The target was a type II toxin-antitoxin system RelE/ParE family toxin from Actinomycetes.

Target sequence: MVWKIEYSPRVVKAFKKDLDHEIVRRMVAKLEEAAALDDPTEMAKPMQGGLKGLWSYRIAGGYRVIADVQPDRLVILAVDAGPRRSVYER

Starting nanobody, numbered sequentially along the chain: QWQLVESGGGLVQAGGSLRLSCTASGFALYLIHVGWYRQTAGNEREWVAWITREDSTNYADSVKGRFTISRDNAKNTVYLQMNSLKPEDTAVYYCAAAFNGNRGPDDIDFWGQGTPVTVSS

Predicted starting complex, target first:
Amino acid sequence: MVWKIEYSPRVVKAFKKDLDHEIVRRMVAKLEEAAALDDPTEMAKPMQGGLKGLWSYRIAGGYRVIADVQPDRLVILAVDAGPRRSVYER
Amino acid sequence: QWQLVESGGGLVQAGGSLRLSCTASGFALYLIHVGWYRQTAGNEREWVAWITREDSTNYADSVKGRFTISRDNAKNTVYLQMNSLKPEDTAVYYCAAAFNGNRGPDDIDFWGQGTPVTVSS
Repeated sequence: MVWKIEYSPRVVKAFKKDLDHEIVRRMVAKLEEAAALDDPTEMAKPMQGGLKGLWSYRIAGGYRVIADVQPDRLVILAVDAGPRRSVYER
Repeated sequence: QWQLVESGGGLVQAGGSLRLSCTASGFALYLIHVGWYRQTAGNEREWVAWITREDSTNYADSVKGRFTISRDNAKNTVYLQMNSLKPEDTAVYYCAAAFNGNRGPDDIDFWGQGTPVTVSS
């Protein structure tokens, strides 16, 4: 089975306007690596509290991608992306 | 900083060929889904051809068998080879890229400026 990657409007906006293109490249590459696994969450840490049920992918340079990993659709939905501080402040 | 620039448009006789190019700057084009739309005066942009990050291609029925989309990662460029051109192919051709694929013109994340193509009879 092949996992698909989708990006929320919030993440697309961050890719277009807020993040350096090298960071975006790393984020896309990380999610592609995760999508190649039978279980994409093997490369991620579970989120806690109000973000419980979501997963955090670590990106070099102090960045994160937050994803909703949906096995029923075989979709990794990126719901937030940015520096660690901005993601945790939710 | 994220730009798409088309080239290769012009005037051509019916039955002729043109090759359109779309070069990206500010990002690596092979990491995003990309393709071509076209627009005639007074009409909405219509999809023409699409190539995914995985090199899967799809074409509108009106161009299938005549147009070929391809990509050159070394040049950060996507091409549309247009053969057997017809007057109804006359339009402004736009390069389009989207992180989530070809879900219609409202879901395109980046548009080029457009390159006009005129096919005379």

All structures and binding outcomes here were computational predictions, and none was measured.

The first trial introduced F27Y/N100S into the starting nanobody, the initial template. F27 in CDR1 had grazed target H21, while N100 in CDR3 had rested on target Y7 and hydrogen-bonded to its backbone. The variant ranked far worse and was set aside. It could not be placed reliably on the target. The shorter serine may have missed the backbone bond, but neither substitution was tested alone.

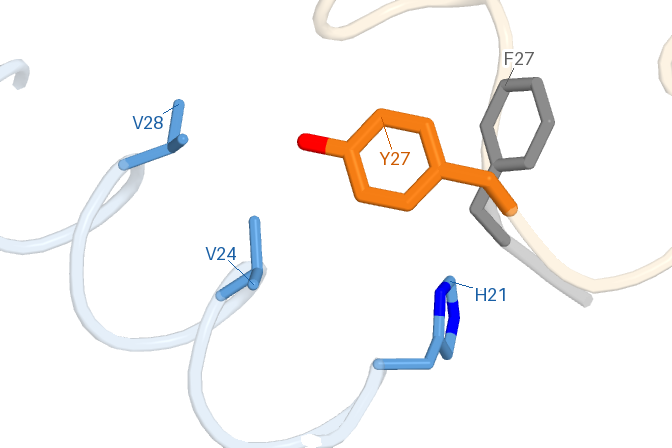
F27Y near target H21, V24 and V28, with the old side chain gray, the new one orange and target residues blue. Here and below, any dashes link polar atoms that lie close in one sampled model; the description keeps to bonds found in a majority of the models.

Trial 2 made L31I/E54R/D55G. L31 in CDR1 had lain against the target helix at R25 and V28, whereas E54 and D55 in CDR2 had no stable contacts. Computed binding went up sharply, and this variant became the template. I31 kept both partners and G55 stayed free, while R54 formed a salt bridge with target E32 and a hydrogen bond to the backbone of target W3. Binder F27, Y30 and R53 gained packing against target H21, R25 and V28, respectively. Reversing the charge near an acidic target residue plausibly helped, although the three substitutions shared the result.

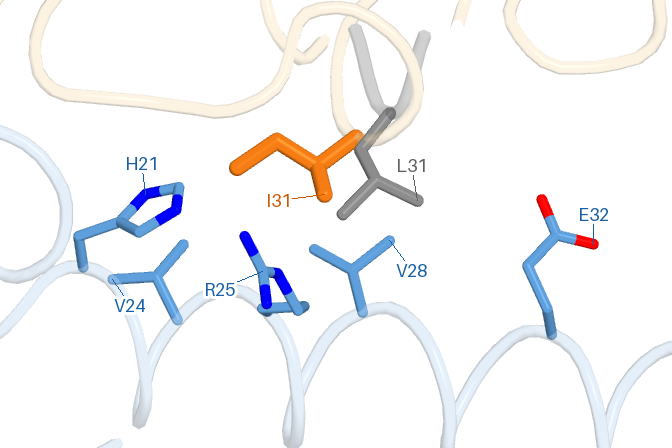
L31I beside target H21, V24, R25, V28 and E32.

In trial 3, I31R replaced the isoleucine lying against target R25 and V28. The variant scored far below the template. No dependable pose emerged, perhaps because a long, positive side chain suited neither the hydrophobic valine nor the like-charged arginine on the target.

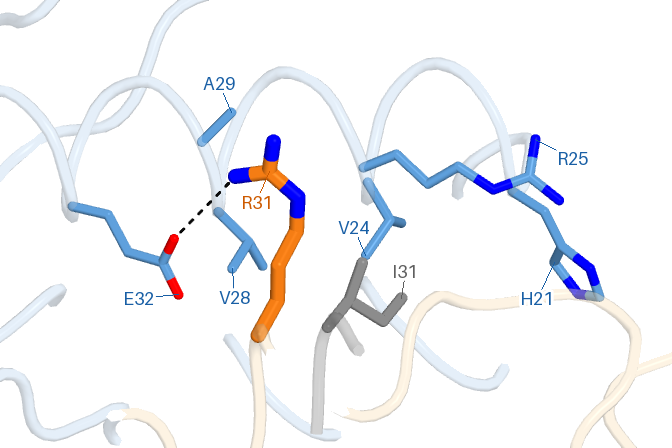
I31R with target H21, V24, R25, V28, A29 and E32.

Trial 4 paired A28Y/R54K. A28 had only brushed target H21, while R54 had engaged target E32 and the W3 backbone. The predicted effect was negative. Y28 leaned on target R25 and K54 kept the salt bridge, but the backbone bond disappeared, as did packing between binder D109 and target K16. Lysine may have supplied the charge without the hydrogen-bonding reach of arginine, though the tyrosine could also have contributed.

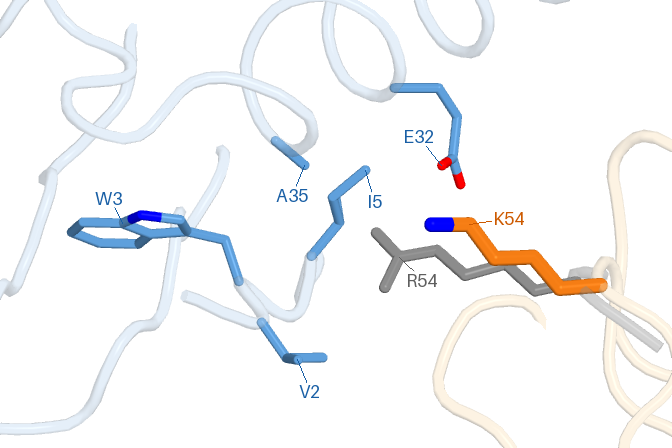
R54K with target V2, W3, I5, E32 and A35.

F110Y, in trial 5, added a hydroxyl to the CDR3 ring that rested against target K16. This design ranked worse than the template. Y110 only skimmed target F15 and K16. Binder W2 gained packing with target H21, and binder Y30 lost it with target R25. The more polar ring apparently sat less snugly.

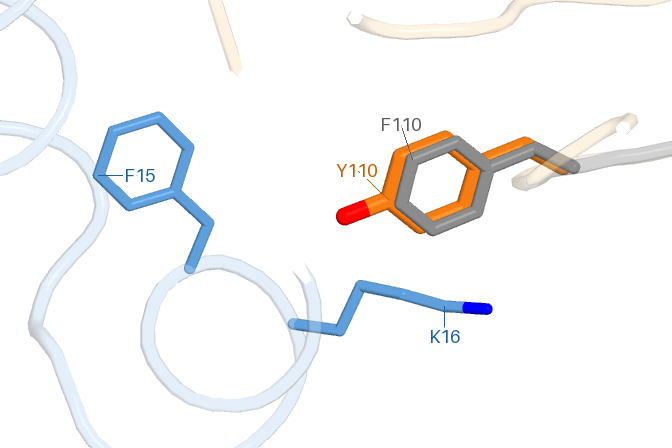
F110Y next to target F15 and K16.

Trial 6 tested I31T/R53E. I31 had contacted target R25 and V28, and R53 in CDR2 had lain across target V28 and E32, forming a salt bridge with the latter. Computed binding went down steeply. T31 retained its neighbors, but E53 put a negative charge beside target E32, and the salt bridge from binder R103 to target E6 was lost. Repulsion was a likely cause, possibly compounded by a less hydrophobic residue 31.

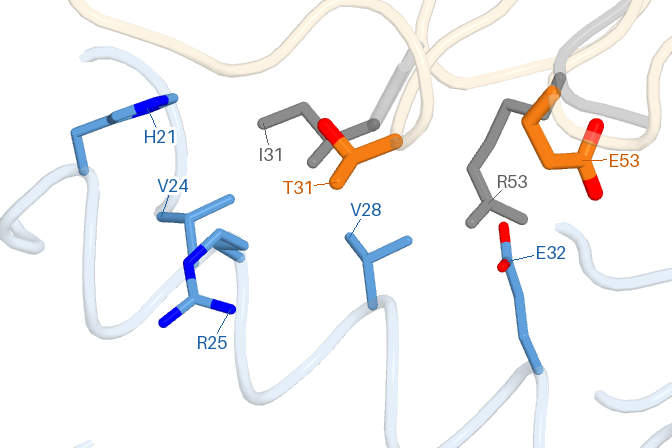
I31T/R53E facing target H21, V24, R25, V28 and E32.

A28P/R103L followed in trial 7. A28 had lightly touched target H21, and R103 in CDR3 had paired with target E6. The predicted effect was strongly negative. P28 grazed target R25, L103 found no steady partner, and binder F27, Y30 and R53 lost the packing gained in trial 2. Proline may have distorted CDR1, an effect that could not be separated from removal of the salt bridge.

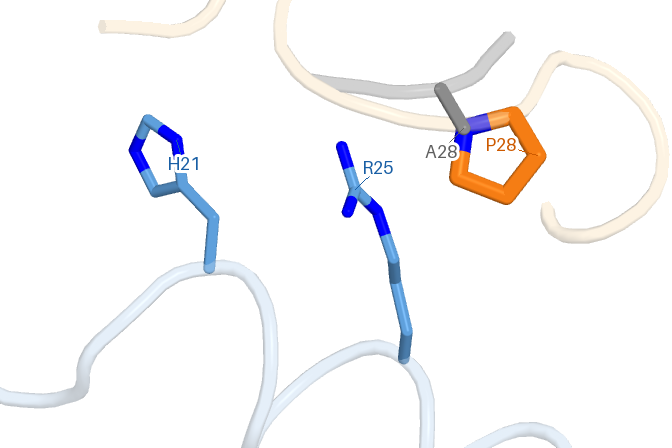
A28P near target H21 and R25.

Trial 8 introduced G26Y/I32L in CDR1. G26 had made marginal contact with target H21, and I32 had no consistent target partner. The variant scored above the template and replaced it. Y26 made a backbone hydrogen bond with target H21, while L32 remained out of contact. Binder framework residue W2 now packed against target K16 and H21 and hydrogen-bonded to the histidine. These gains may have outweighed the accompanying loss of the bridge between binder R103 and target E6.

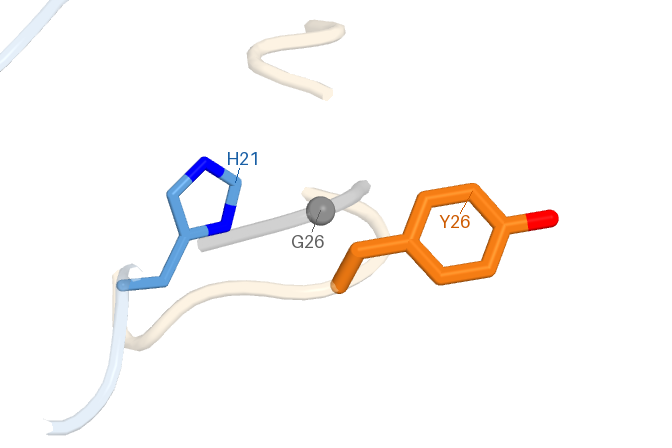
G26Y beside target H21.

Trial 9 combined A28Y/Y30R/R53K. A28 had brushed target R25, Y30 had packed against it, and R53 had engaged target V28 and E32. The combination ranked far worse. Y28 settled against target R25, but R30 made no lasting contact, and K53 kept the bridge to target E32 without reaching V28. Repulsion between binder R30 and target R25, or reduced packing by the lysine, could have been responsible.

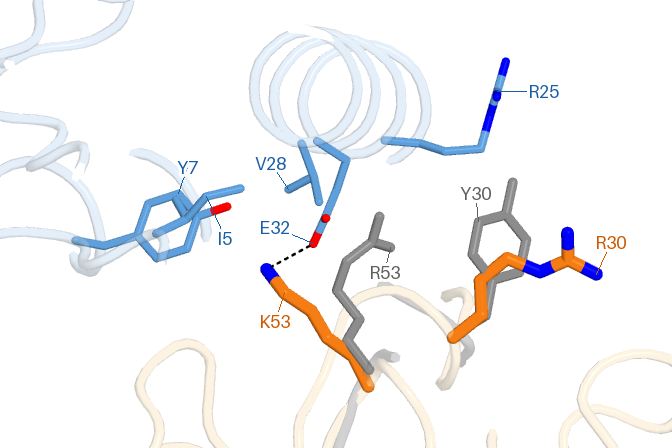
Y30R/R53K with target I5, Y7, R25, V28 and E32.

In trial 10, I31F put an aromatic ring where isoleucine had met target R25 and V28. Computed binding fell substantially. F31 touched the same residues, yet binder W2, R53 and F99 lost packing with target K16, V28 and V24, respectively. The bulkier side chain probably pushed other parts of the interface apart.

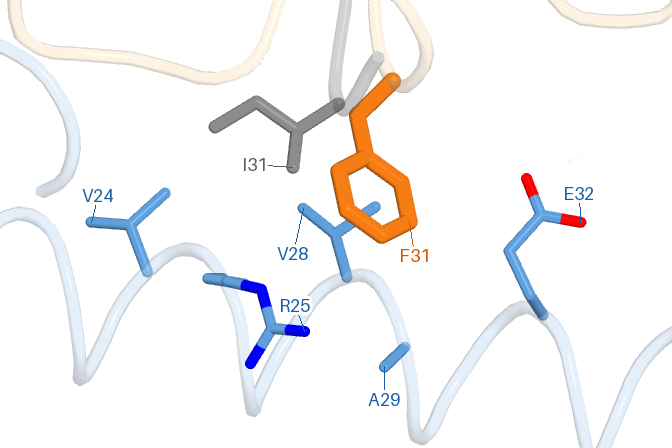
I31F against target V24, R25, V28, A29 and E32.

Trial 11 made I31L/R54S/F99L. I31 had contacted target R25 and V28, R54 had linked target W3 and E32, and F99 in CDR3 had nestled among target Y7, V12, F15 and V24. The variant scored far below the template, and its placement was uncertain. Since the starting nanobody had accommodated L31, shortening residues 54 and 99 seemed the likelier cause.

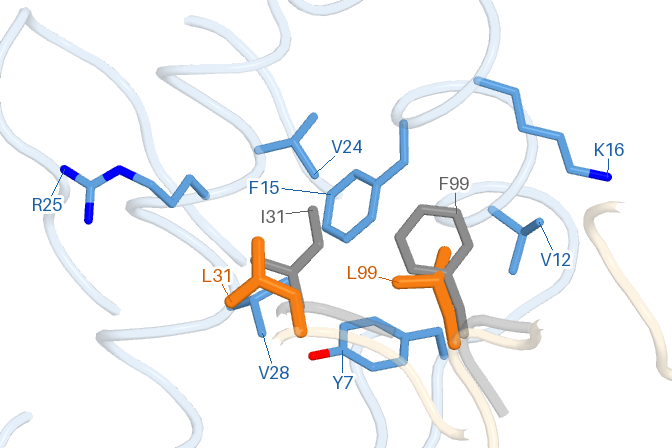
I31L/F99L with target Y7, V12, F15, K16, V24, R25 and V28.

R54E/F99L, in trial 12, changed both the arginine bonded to target W3 and E32 and the phenylalanine in the target's hydrophobic patch. The predicted effect was large and negative, with no reliable complex to inspect. Glutamate would be expected to repel target E32, and leucine may have underfilled the patch.

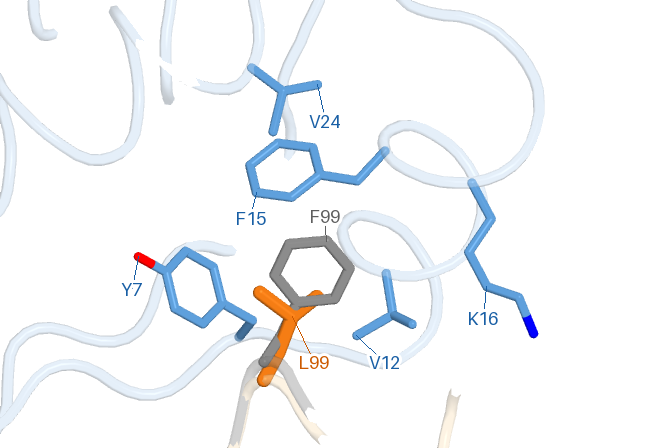
F99L among target Y7, V12, F15, K16 and V24.

Trial 13 tested Y26H/F99I/N100W. Y26 had hydrogen-bonded with target H21, F99 had occupied the hydrophobic patch, and N100 had bonded to the backbone of target Y7. The design ranked far worse and adopted no well-defined pose. Losing the ring at 99 or crowding the target strand with tryptophan may have mattered, but no contacts were available to confirm either.

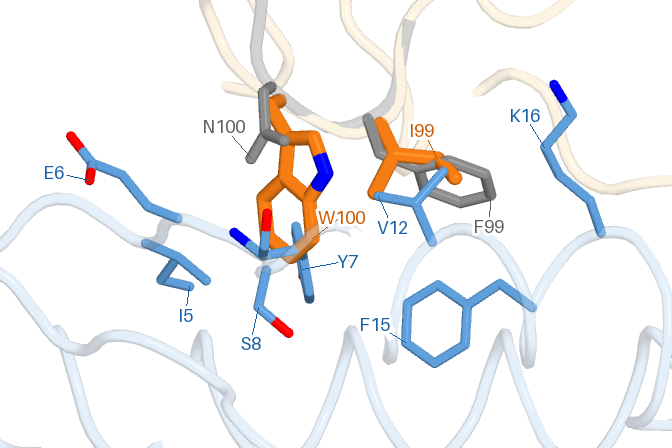
F99I/N100W overlaid on the template's pose, with target I5, E6, Y7, S8, V12, F15 and K16.

In trial 14, R54G removed the side chain that reached target E32 and the W3 backbone. Computed binding dropped markedly. G54 made no stable contact, and neighboring binder R53 lost its packing against target V28. This single substitution supported an important role for R54, although the flexibility of glycine may have added to the loss.

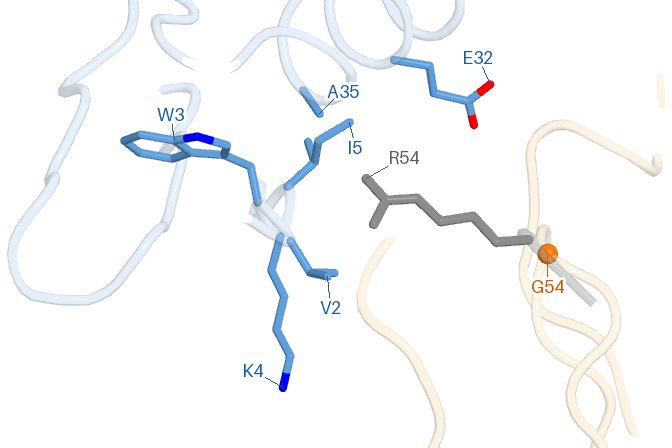
R54G near target V2, W3, K4, I5, E32 and A35.

Trial 15 introduced R54N/F99Y/N100V. On the target, R54 had engaged W3 and E32, F99 the hydrophobic patch, and N100 the backbone of Y7. The variant scored far below the template, and no trustworthy pose was obtained. Asparagine could not form a salt bridge, tyrosine brought a hydroxyl to a nonpolar site, and valine lacked a hydrogen-bonding side chain, so any of them might have contributed.

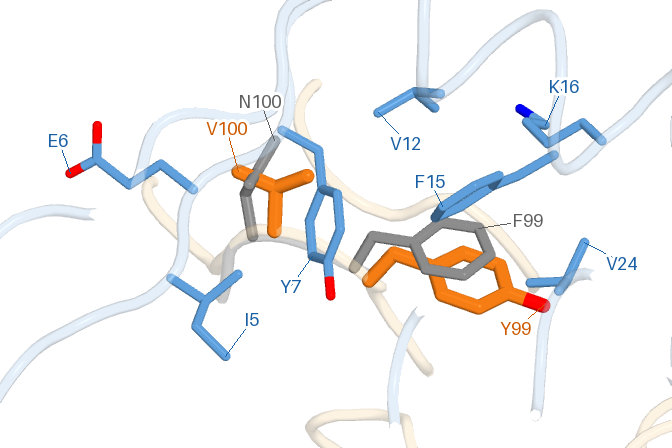
F99Y/N100V overlaid on the template's pose, with target I5, E6, Y7, V12, F15, K16 and V24.

Y26L/F27Q/F99W made up trial 16. Y26 and F27 had both contacted target H21, and F99 had sat among target Y7, V12, F15 and V24. The predicted effect was strongly negative. W99 kept those partners, L26 packed against target H21 without the hydrogen bond, and Q27 merely grazed target R25, against which binder A28 now rested. Binder W2 lost its packing with target K16 and its bond to H21, and binder D109 lost its backbone bond with target K16. Either the larger ring or the altered CDR1 may have shifted the nanobody.

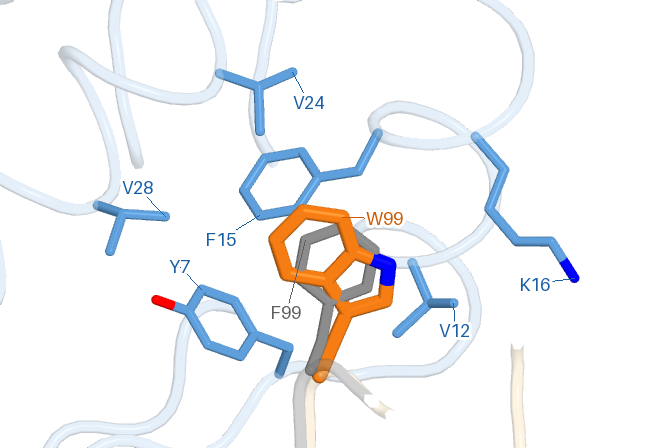
F99W among target Y7, V12, F15, K16, V24 and V28.

Trial 17 applied F99S/F110W to the rings that had contacted the target's hydrophobic patch and K16, respectively. Computed binding went far down, and the binding geometry was unresolved. A small, polar serine probably left the patch uncovered, while the effect of the tryptophan could not be judged separately.

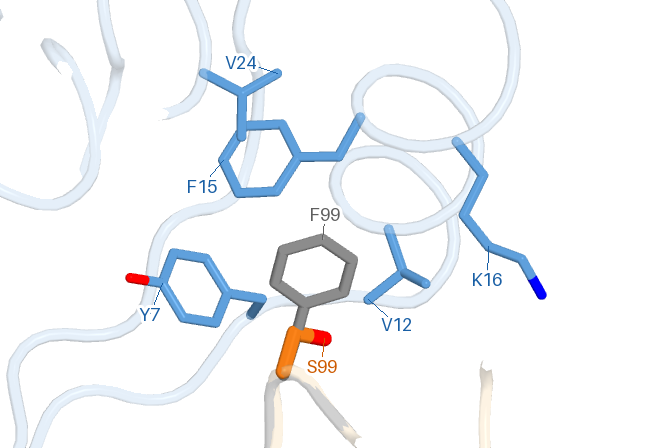
F99S overlaid on the template's pose, with target Y7, V12, F15, K16 and V24.

In trial 18, G101D replaced a CDR3 glycine that had no persistent target contact. The variant ranked better and became the template. D101 also stayed clear of the target, and binder Q1 gained packing against target H21. The contacts did not readily explain the improvement, though aspartate may have made the loop less flexible.

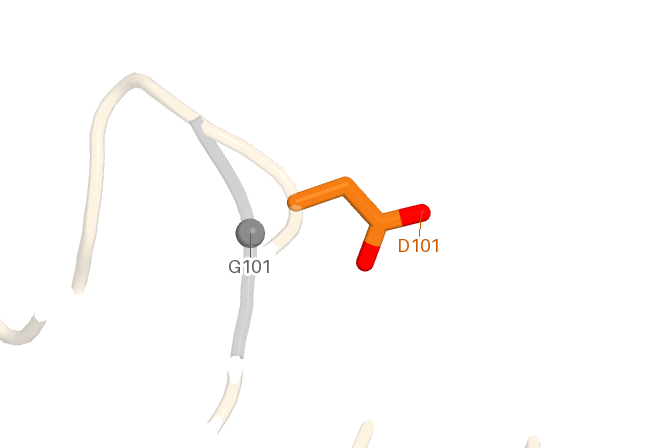
G101D, with no target residue close enough to be drawn.

This variant was the best overall. It carried G26Y/L31I/I32L/E54R/D55G/G101D, ranked far better than the starting nanobody and had a confidently predicted interface.

Final sequence: QWQLVESGGGLVQAGGSLRLSCTASYFALYILHVGWYRQTAGNEREWVAWITRRGSTNYADSVKGRFTISRDNAKNTVYLQMNSLKPEDTAVYYCAAAFNDNRGPDDIDFWGQGTPVTVSS

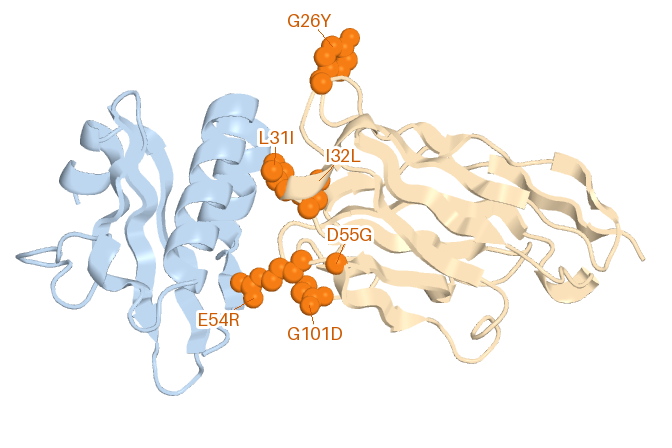
The whole final complex, with the target pale blue, the binder pale orange and side chains that differ from the start as orange spheres.

The predictions favored arginines at binder positions 53 and 54, both paired with target E32, with the first also covering target V28 and the second bonding to the target W3 backbone. They favored a medium-sized aliphatic residue, isoleucine, at position 31 against target R25 and V28, and phenylalanine over tyrosine at 110 against target K16. The best designs also kept F99 in the patch formed by target Y7, V12, F15 and V24, and N100 on the Y7 backbone, although these were only ever changed alongside other positions. Binder Q1, W2 and F27 around target H21, Y30 on target R25 and D109 on target K16 completed the interface, whereas the salt bridge to target E6 appeared dispensable.

The clearest choices to avoid, by these predictions, were arginine or phenylalanine at binder position 31, glycine at 54 and tyrosine at 110. Evidence from combined substitutions also weighed against acidic residues facing target E32, lysine in place of either interface arginine in CDR2, and every replacement tried for binder F99 or N100.